Q: The target is the protein ApaG from Gammaproteobacteria: MNQVNKVDITVETQYLKNQIPGKDKYAFAYKISIHNNGQQSVQLLNRYWLITDGNGEKTEVQGAGVIGEQPHIQIGDSFQYTSGAVLDTPVGTMQGYYEMQREDGERFQAEINVFSLAVPNAVN

The starting nanobody, numbered sequentially along its chain, is: QLQLVESGGGLVQAGGSLRLSCTASGSTLQMGWFRQGPGKEREFVAYIFGFGGYTYYADSVKGRFTISRDNAKNTLYLQMNSLKSEDTAVYYCAAYLPPSDTVDVWGKGTRVTVSS

Predicted structure:
Amino acid sequence: MNQVNKVDITVETQYLKNQIPGKDKYAFAYKISIHNNGQQSVQLLNRYWLITDGNGEKTEVQGAGVIGEQPHIQIGDSFQYTSGAVLDTPVGTMQGYYEMQREDGERFQAEINVFSLAVPNAVN
Amino acid sequence: QLQLVESGGGLVQAGGSLRLSCTASGSTLQMGWFRQGPGKEREFVAYIFGFGGYTYYADSVKGRFTISRDNAKNTLYLQMNSLKSEDTAVYYCAAYLPPSDTVDVWGKGTRVTVSS
């Protein structure tokens, strides 16, 4: 990582008790905050998620934008959104990256460090 | 398999209000509204995640439009107030099937025309 492409990503998660019908399904919200501490404005073009459940089963998700948008994030500004995942287990993880484009046209990946999804008190 | 059917579109005067409905054939956690104006690309309008806790709006509609849902009826709503001629479009209901941040299912659309 270098200073020119500094994008800080933070994640807050929440278990969504009783918000999806079905046995053995566990819904979680993840709120993403993407802050541009770099030297150019950036546009979020694509995303990639690797989702691992409590049984070690992996799901990959990729595509253009987030929630139907490819937001432009100015220097010093943030973009926030909330989305979700449904796991077959009460615990799991997510990790991935956003593909960003600087105003000069260069692309880079903003890494999303692994974070946990867990039903409260399901993890020792 | 999941089907979305919009209703509530029509002709309305500028400054007026309209409420769109979208009935889903099954329960889904993430839904939204998009619109496509004459000669334009389809654009995001509003998003709701969960059963009422998390919403997000395009800047062009903030403060004028409200997204909501009735979970017992599997119905998504868009309350549109202070309508402008620029809001003229076909409005599409959308569903995001987890784990996905992009639209997986589209409705057929309902037309809204705002006369000046």

All structures and effects on binding here are predictions, with nothing measured.

What does L97D+P98L+T102D do? Binder L97 has no steady contact, P98 rests on target V86, and T102 on target R47.

A: It is expected to enhance affinity and becomes the template for further swaps. L98 meets target G84, D102 forms a salt bridge with target R47, and D97 stays free. The binder's S100 backbone also bonds to that arginine, though S27 leaves target P21 and D101 loses its bonds to target Y30 and R47. The new charge pair may help, but no swap is tested alone.

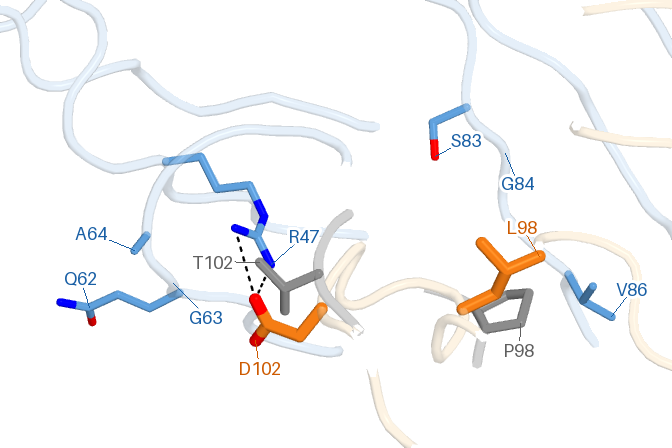
T102D and P98L near target R47, G84 and V86, with old side chains gray, new ones orange and target residues blue. The close-ups each come from a single predicted structure, whose polar contacts are dashed; the discussion ignores those that don't recur across predictions.

Q: And Y54F+D102E? Y54 hydrogen-bonds to target Q14 and touches target T82, while D102 pairs with target R47.

A: The variant is predicted to be neutral, so the template stays. F54 loses the hydrogen bond but lies against target A29 and T82, and E102 keeps the salt bridge. Ring and charge seem to matter more than hydroxyl or length.

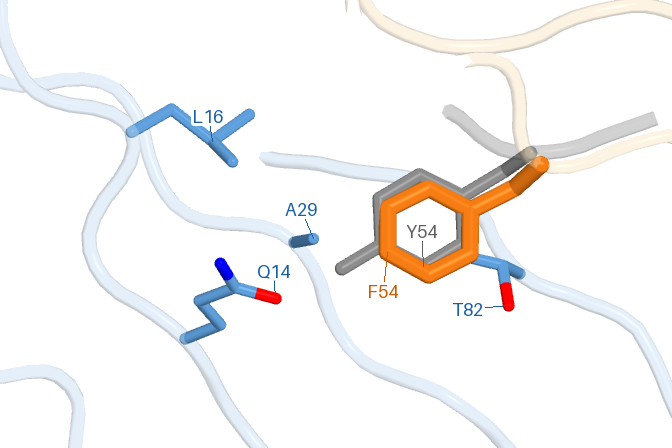
Y54F beside target Q14, A29 and T82.

Q: What about Q30I+D101Y, where both old residues hydrogen-bond to target S83?

A: The calculation strongly disfavors it. No reliable binding arrangement emerges, so new contacts cannot be read. A bulky ring may fit poorly where the small acid sits.

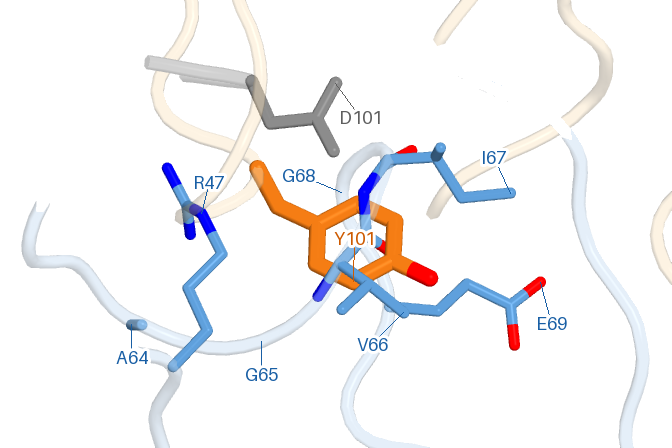
D101Y overlaid on the template's pose, near target R47, V66 and I67.

Q: How does F49K+Y96E fare? F49 covers target L16, A29, T82, S83 and G84. Y96 leans on target I67 and bonds to its backbone.

A: It is a far poorer predicted binder, with no convincing placement. Charged groups are costly to bury, and probably cannot replace rings on these uncharged surfaces.

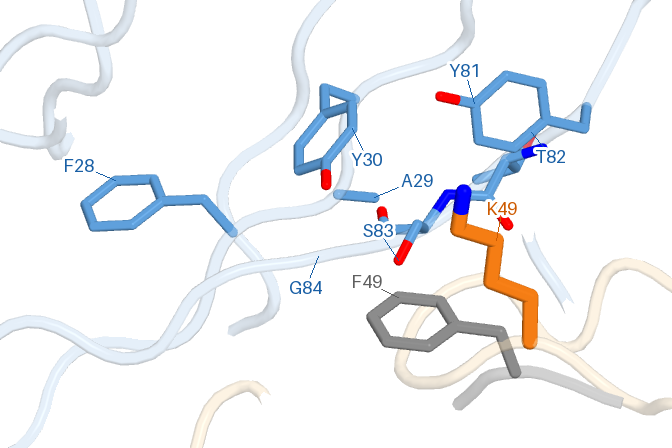
F49K overlaid on the template's pose, near target A29, T82, S83 and G84.

Q: What of Q30A+G52V? Q30 bonds to target S83, and G52 has no steady partner.

A: This is predicted to be beneficial and becomes the template. A30 makes no lasting contact, V52 grazes target Q19, and binder Y56 gains a hydrogen bond to target E69. The glutamine's bond appears dispensable, though contacts at the swapped sites do not explain the gain.

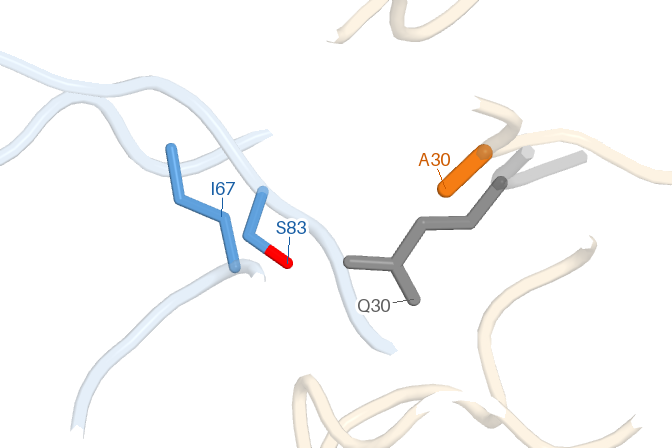
Q30A near target I67 and S83.

Q: And S27L+P99H? S27 now lacks a stable contact, while P99 sits against target I51 and A85.

A: The pair is expected to reduce affinity. L27 reaches target P21, but H99 only brushes target V61 and V86. Binder D101 regains its salt bridge to target R47, while Y56 loses its bond to target E69. Giving up proline's compact, nonpolar fit may outweigh the gains.

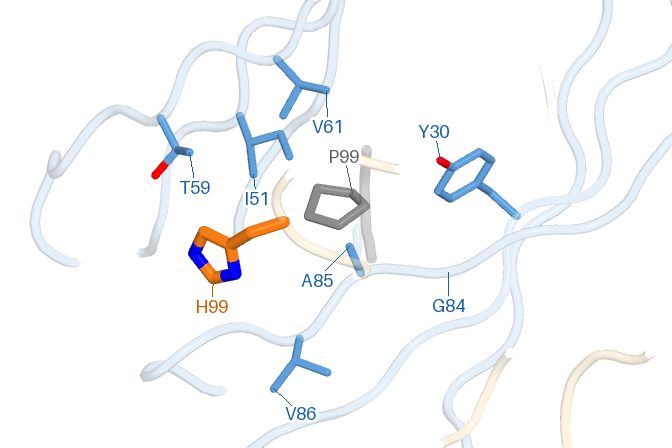
P99H among target I51, V61, A85 and V86.

Q: What happens with Y47F+Y56M+S100G? Both tyrosines touch target I67, and Y56 also target F79. Hydrogen bonds join Y47 to target T82's backbone, Y56 to target E69, and S100's backbone to target R47.

A: It is predicted to be strongly deleterious. F47 and M56 keep the packing and G100 skims target Y30 and V61, but all those bonds vanish. So do the bonds from binder Y54 and Y96, although D101 gains one to target Y30. Nonpolar contact alone seems insufficient, and glycine may loosen the loop.

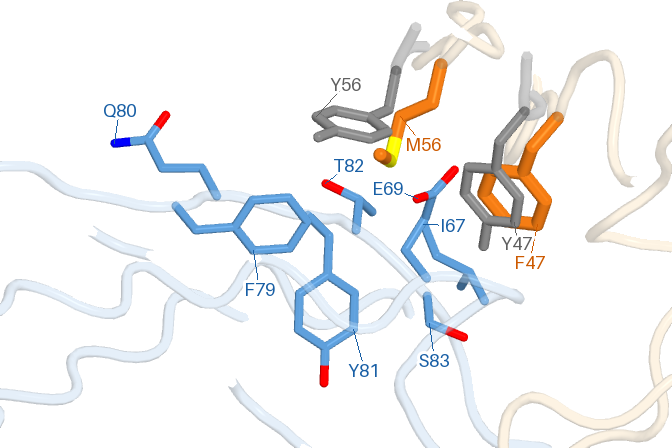
Y56M and Y47F near target I67, E69, F79 and T82.

Q: And Y47W+D101R? Y47 engages target I67 and T82, and D101 bonds to target S83.

A: Predicted affinity falls sharply, and the binder has no dependable position. Both replacements may crowd the interface, and R101 would bring positive charge near target R47.

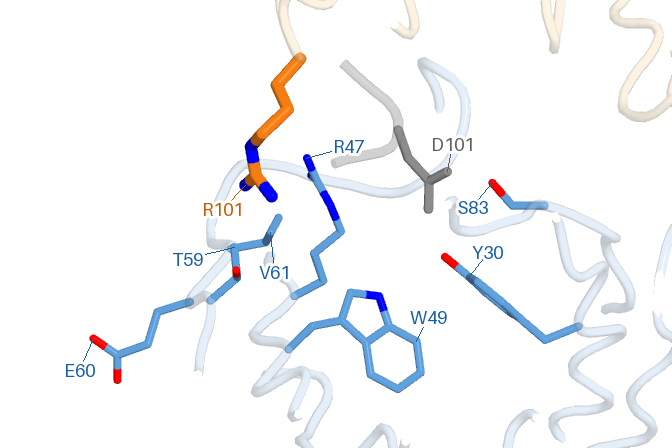
D101R overlaid on the template's pose, near target Y30, R47, W49 and S83.

Q: How about G50Y+Y56H? G50 grazes target Q19, while Y56 contacts target I67, F79 and E69.

A: Little change in affinity is expected, and the template stands. H56 keeps tyrosine's packing and hydrogen bond, plausibly because it too is a polar ring. Y50 settles on target Q19, perhaps offset by losses: L29's contact and F51's backbone bond with that glutamine, and F49's contact with target T82.

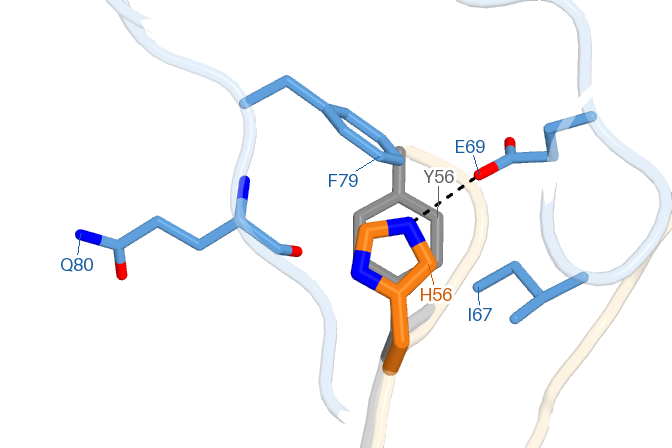
Y56H beside target I67, E69 and F79.

Q: What does L29F+Y56F+L98I do? L29 touches target Q19 and I20, Y56 meets target I67, F79 and E69, and L98 rests on target G84.

A: This variant is heavily disfavored by the calculation, leaving its placement uncertain. F56 lacks the hydroxyl for bonding to target E69, and the other swaps change shape, but the cause cannot be singled out.

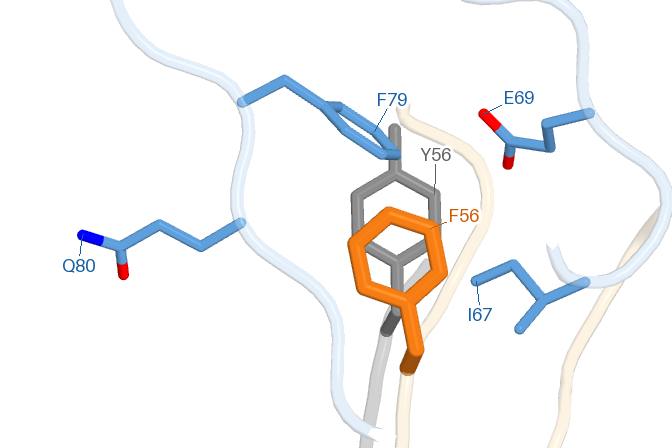
Y56F near target I67, E69 and F79.

Q: And D101E+D102E? D101 bonds to target S83, and D102 pairs with target R47.

A: The prediction is neutral, so neither swap is kept. E101 bonds to target Y30 and S83, and both glutamates form salt bridges with target R47. Either acid seems to suit this area, and extra contacts bring no clear benefit.

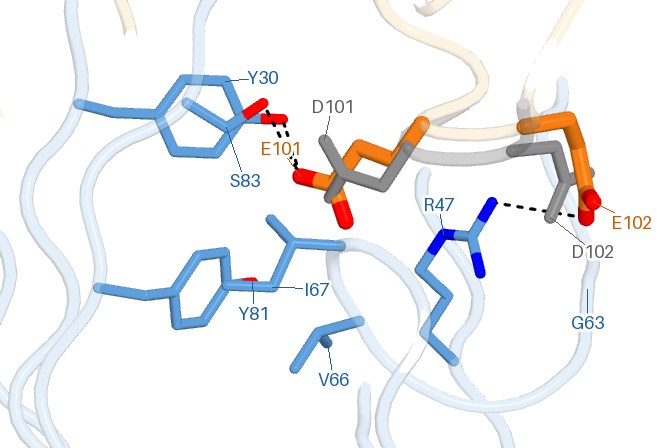
D101E and D102E near target Y30, R47 and S83.

Q: What about L29V+F49S? L29 lies on target Q19 and I20, and F49 spans target L16, A29 and T82 through G84.

A: A large loss of affinity is expected, with no trustworthy complex. Both side chains shrink, probably leaving gaps over the target's surface.

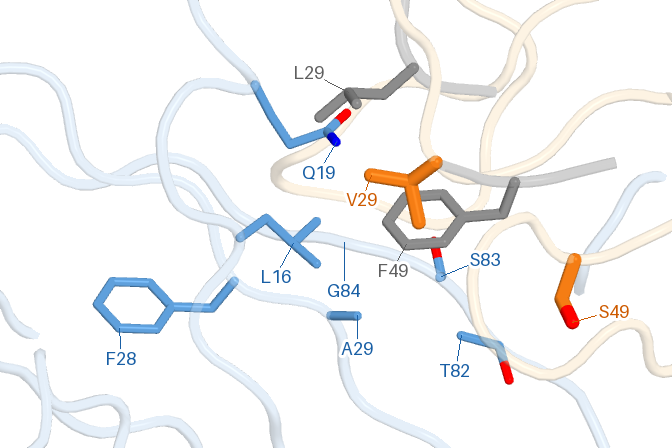
F49S and L29V near target L16, Q19, A29 and T82.

Q: How does V52Q+D104S fare? V52 only brushes target Q19, and D104 has no regular partner.

A: It is a better predicted binder and becomes the template. Q52 hydrogen-bonds to target Q19, S104 stays free, and binder F44 gains contact with target G68. Pairing two amides is a plausible reason, though D104S may contribute.

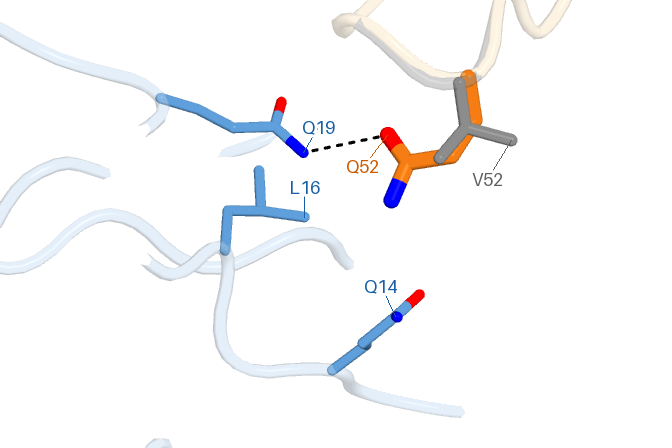
V52Q near target Q14, L16 and Q19.

Q: And F49N+F51G+Q52I? F49 covers the patch around target A29. F51 lies against target Q19, which bonds to both F51's backbone and Q52.

A: The calculation strongly disfavors these swaps and gives no clear binding mode. Removing two rings and an amide partner likely strips too much from this side of the interface.

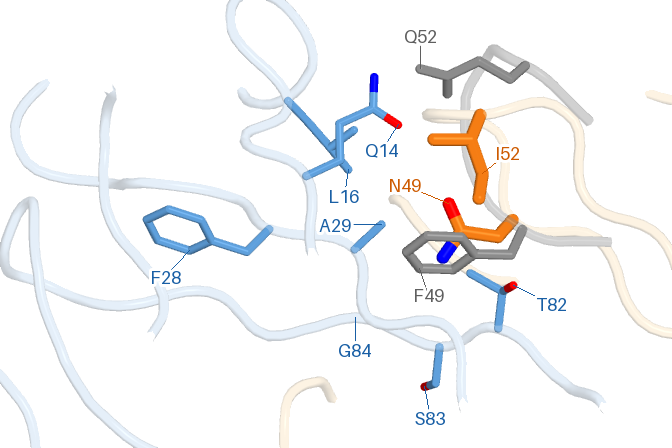
F49N and Q52I near target Q14, L16, A29 and T82.

Q: What of Y54R+Y56W+D101N? Y54 contacts target Q14 and T82, Y56 target I67, E69 and F79, and D101 target I67 and S83.

A: It is expected to reduce affinity greatly. R54 keeps tyrosine's contacts. W56 holds target I67 but shifts onto target Q80 through T82, bonding to Q80's backbone. N101 bonds to target Y30, S83 and G84's backbone, and binder F44 reaches target I67. These contacts do not explain the drop, though losing negative charge near target R47 might.

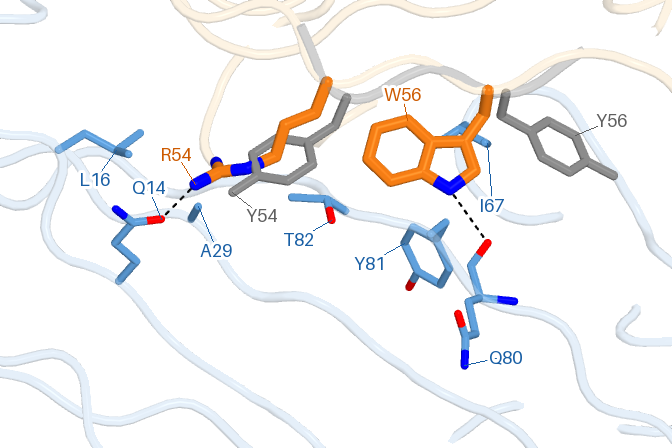
Y56W and Y54R near target Q14, I67, Q80 and T82.

Q: And F49E+Y96V+D102T? F49 covers the patch around target A29, Y96 grips target I67, and D102 pairs with target R47.

A: The variant is predicted to be severely deleterious and cannot be placed reliably. It probably buries an acid while sacrificing aromatic packing and a salt bridge.

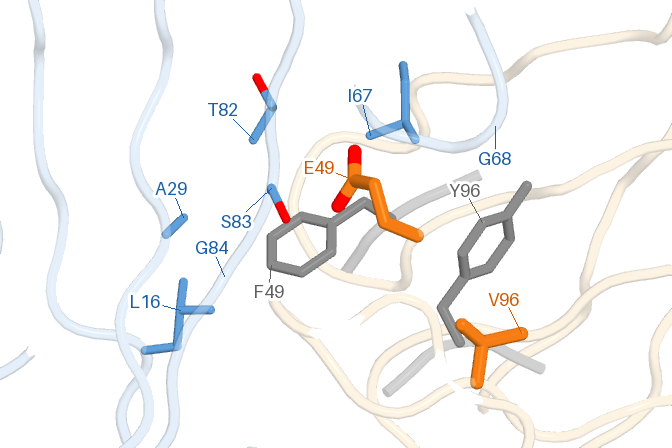
F49E and Y96V near target L16, A29, I67 and T82.

Q: Which design comes out best?

A: The one carrying Q30A+G52Q+L97D+P98L+T102D+D104S, a far better predicted binder than the start, with a confidently modelled interface: QLQLVESGGGLVQAGGSLRLSCTASGSTLAMGWFRQGPGKEREFVAYIFGFQGYTYYADSVKGRFTISRDNAKNTLYLQMNSLKSEDTAVYYCAAYDLPSDDVSVWGKGTRVTVSS

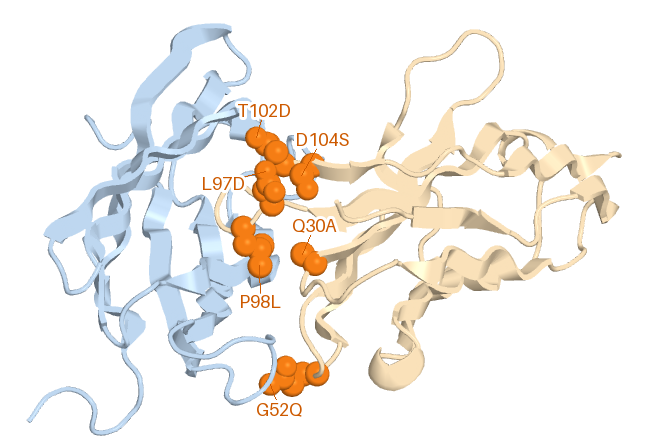
The final complex, with target pale blue, binder pale orange and side chains that differ from the start as orange spheres.

Q: What does ApaG want from a binder?

A: The predictions favor an aromatic core: F49 over target L16, A29 and T82 through G84, and Y47 and Y96 against target I67, with hydroxyls available to bond to the target's backbone. They also favor acids at binder 101 and 102 near target S83 and R47, proline at 99 against target I51, and L29, F51 and Q52 around target Q19. Phenylalanine at binder 54 and histidine at 56 appear tolerated.

They disfavor variants with small or charged residues at 49, a non-acidic residue at 101, or replacements for Y47 or Y96. Because the swaps come in groups, each single-position preference remains an inference.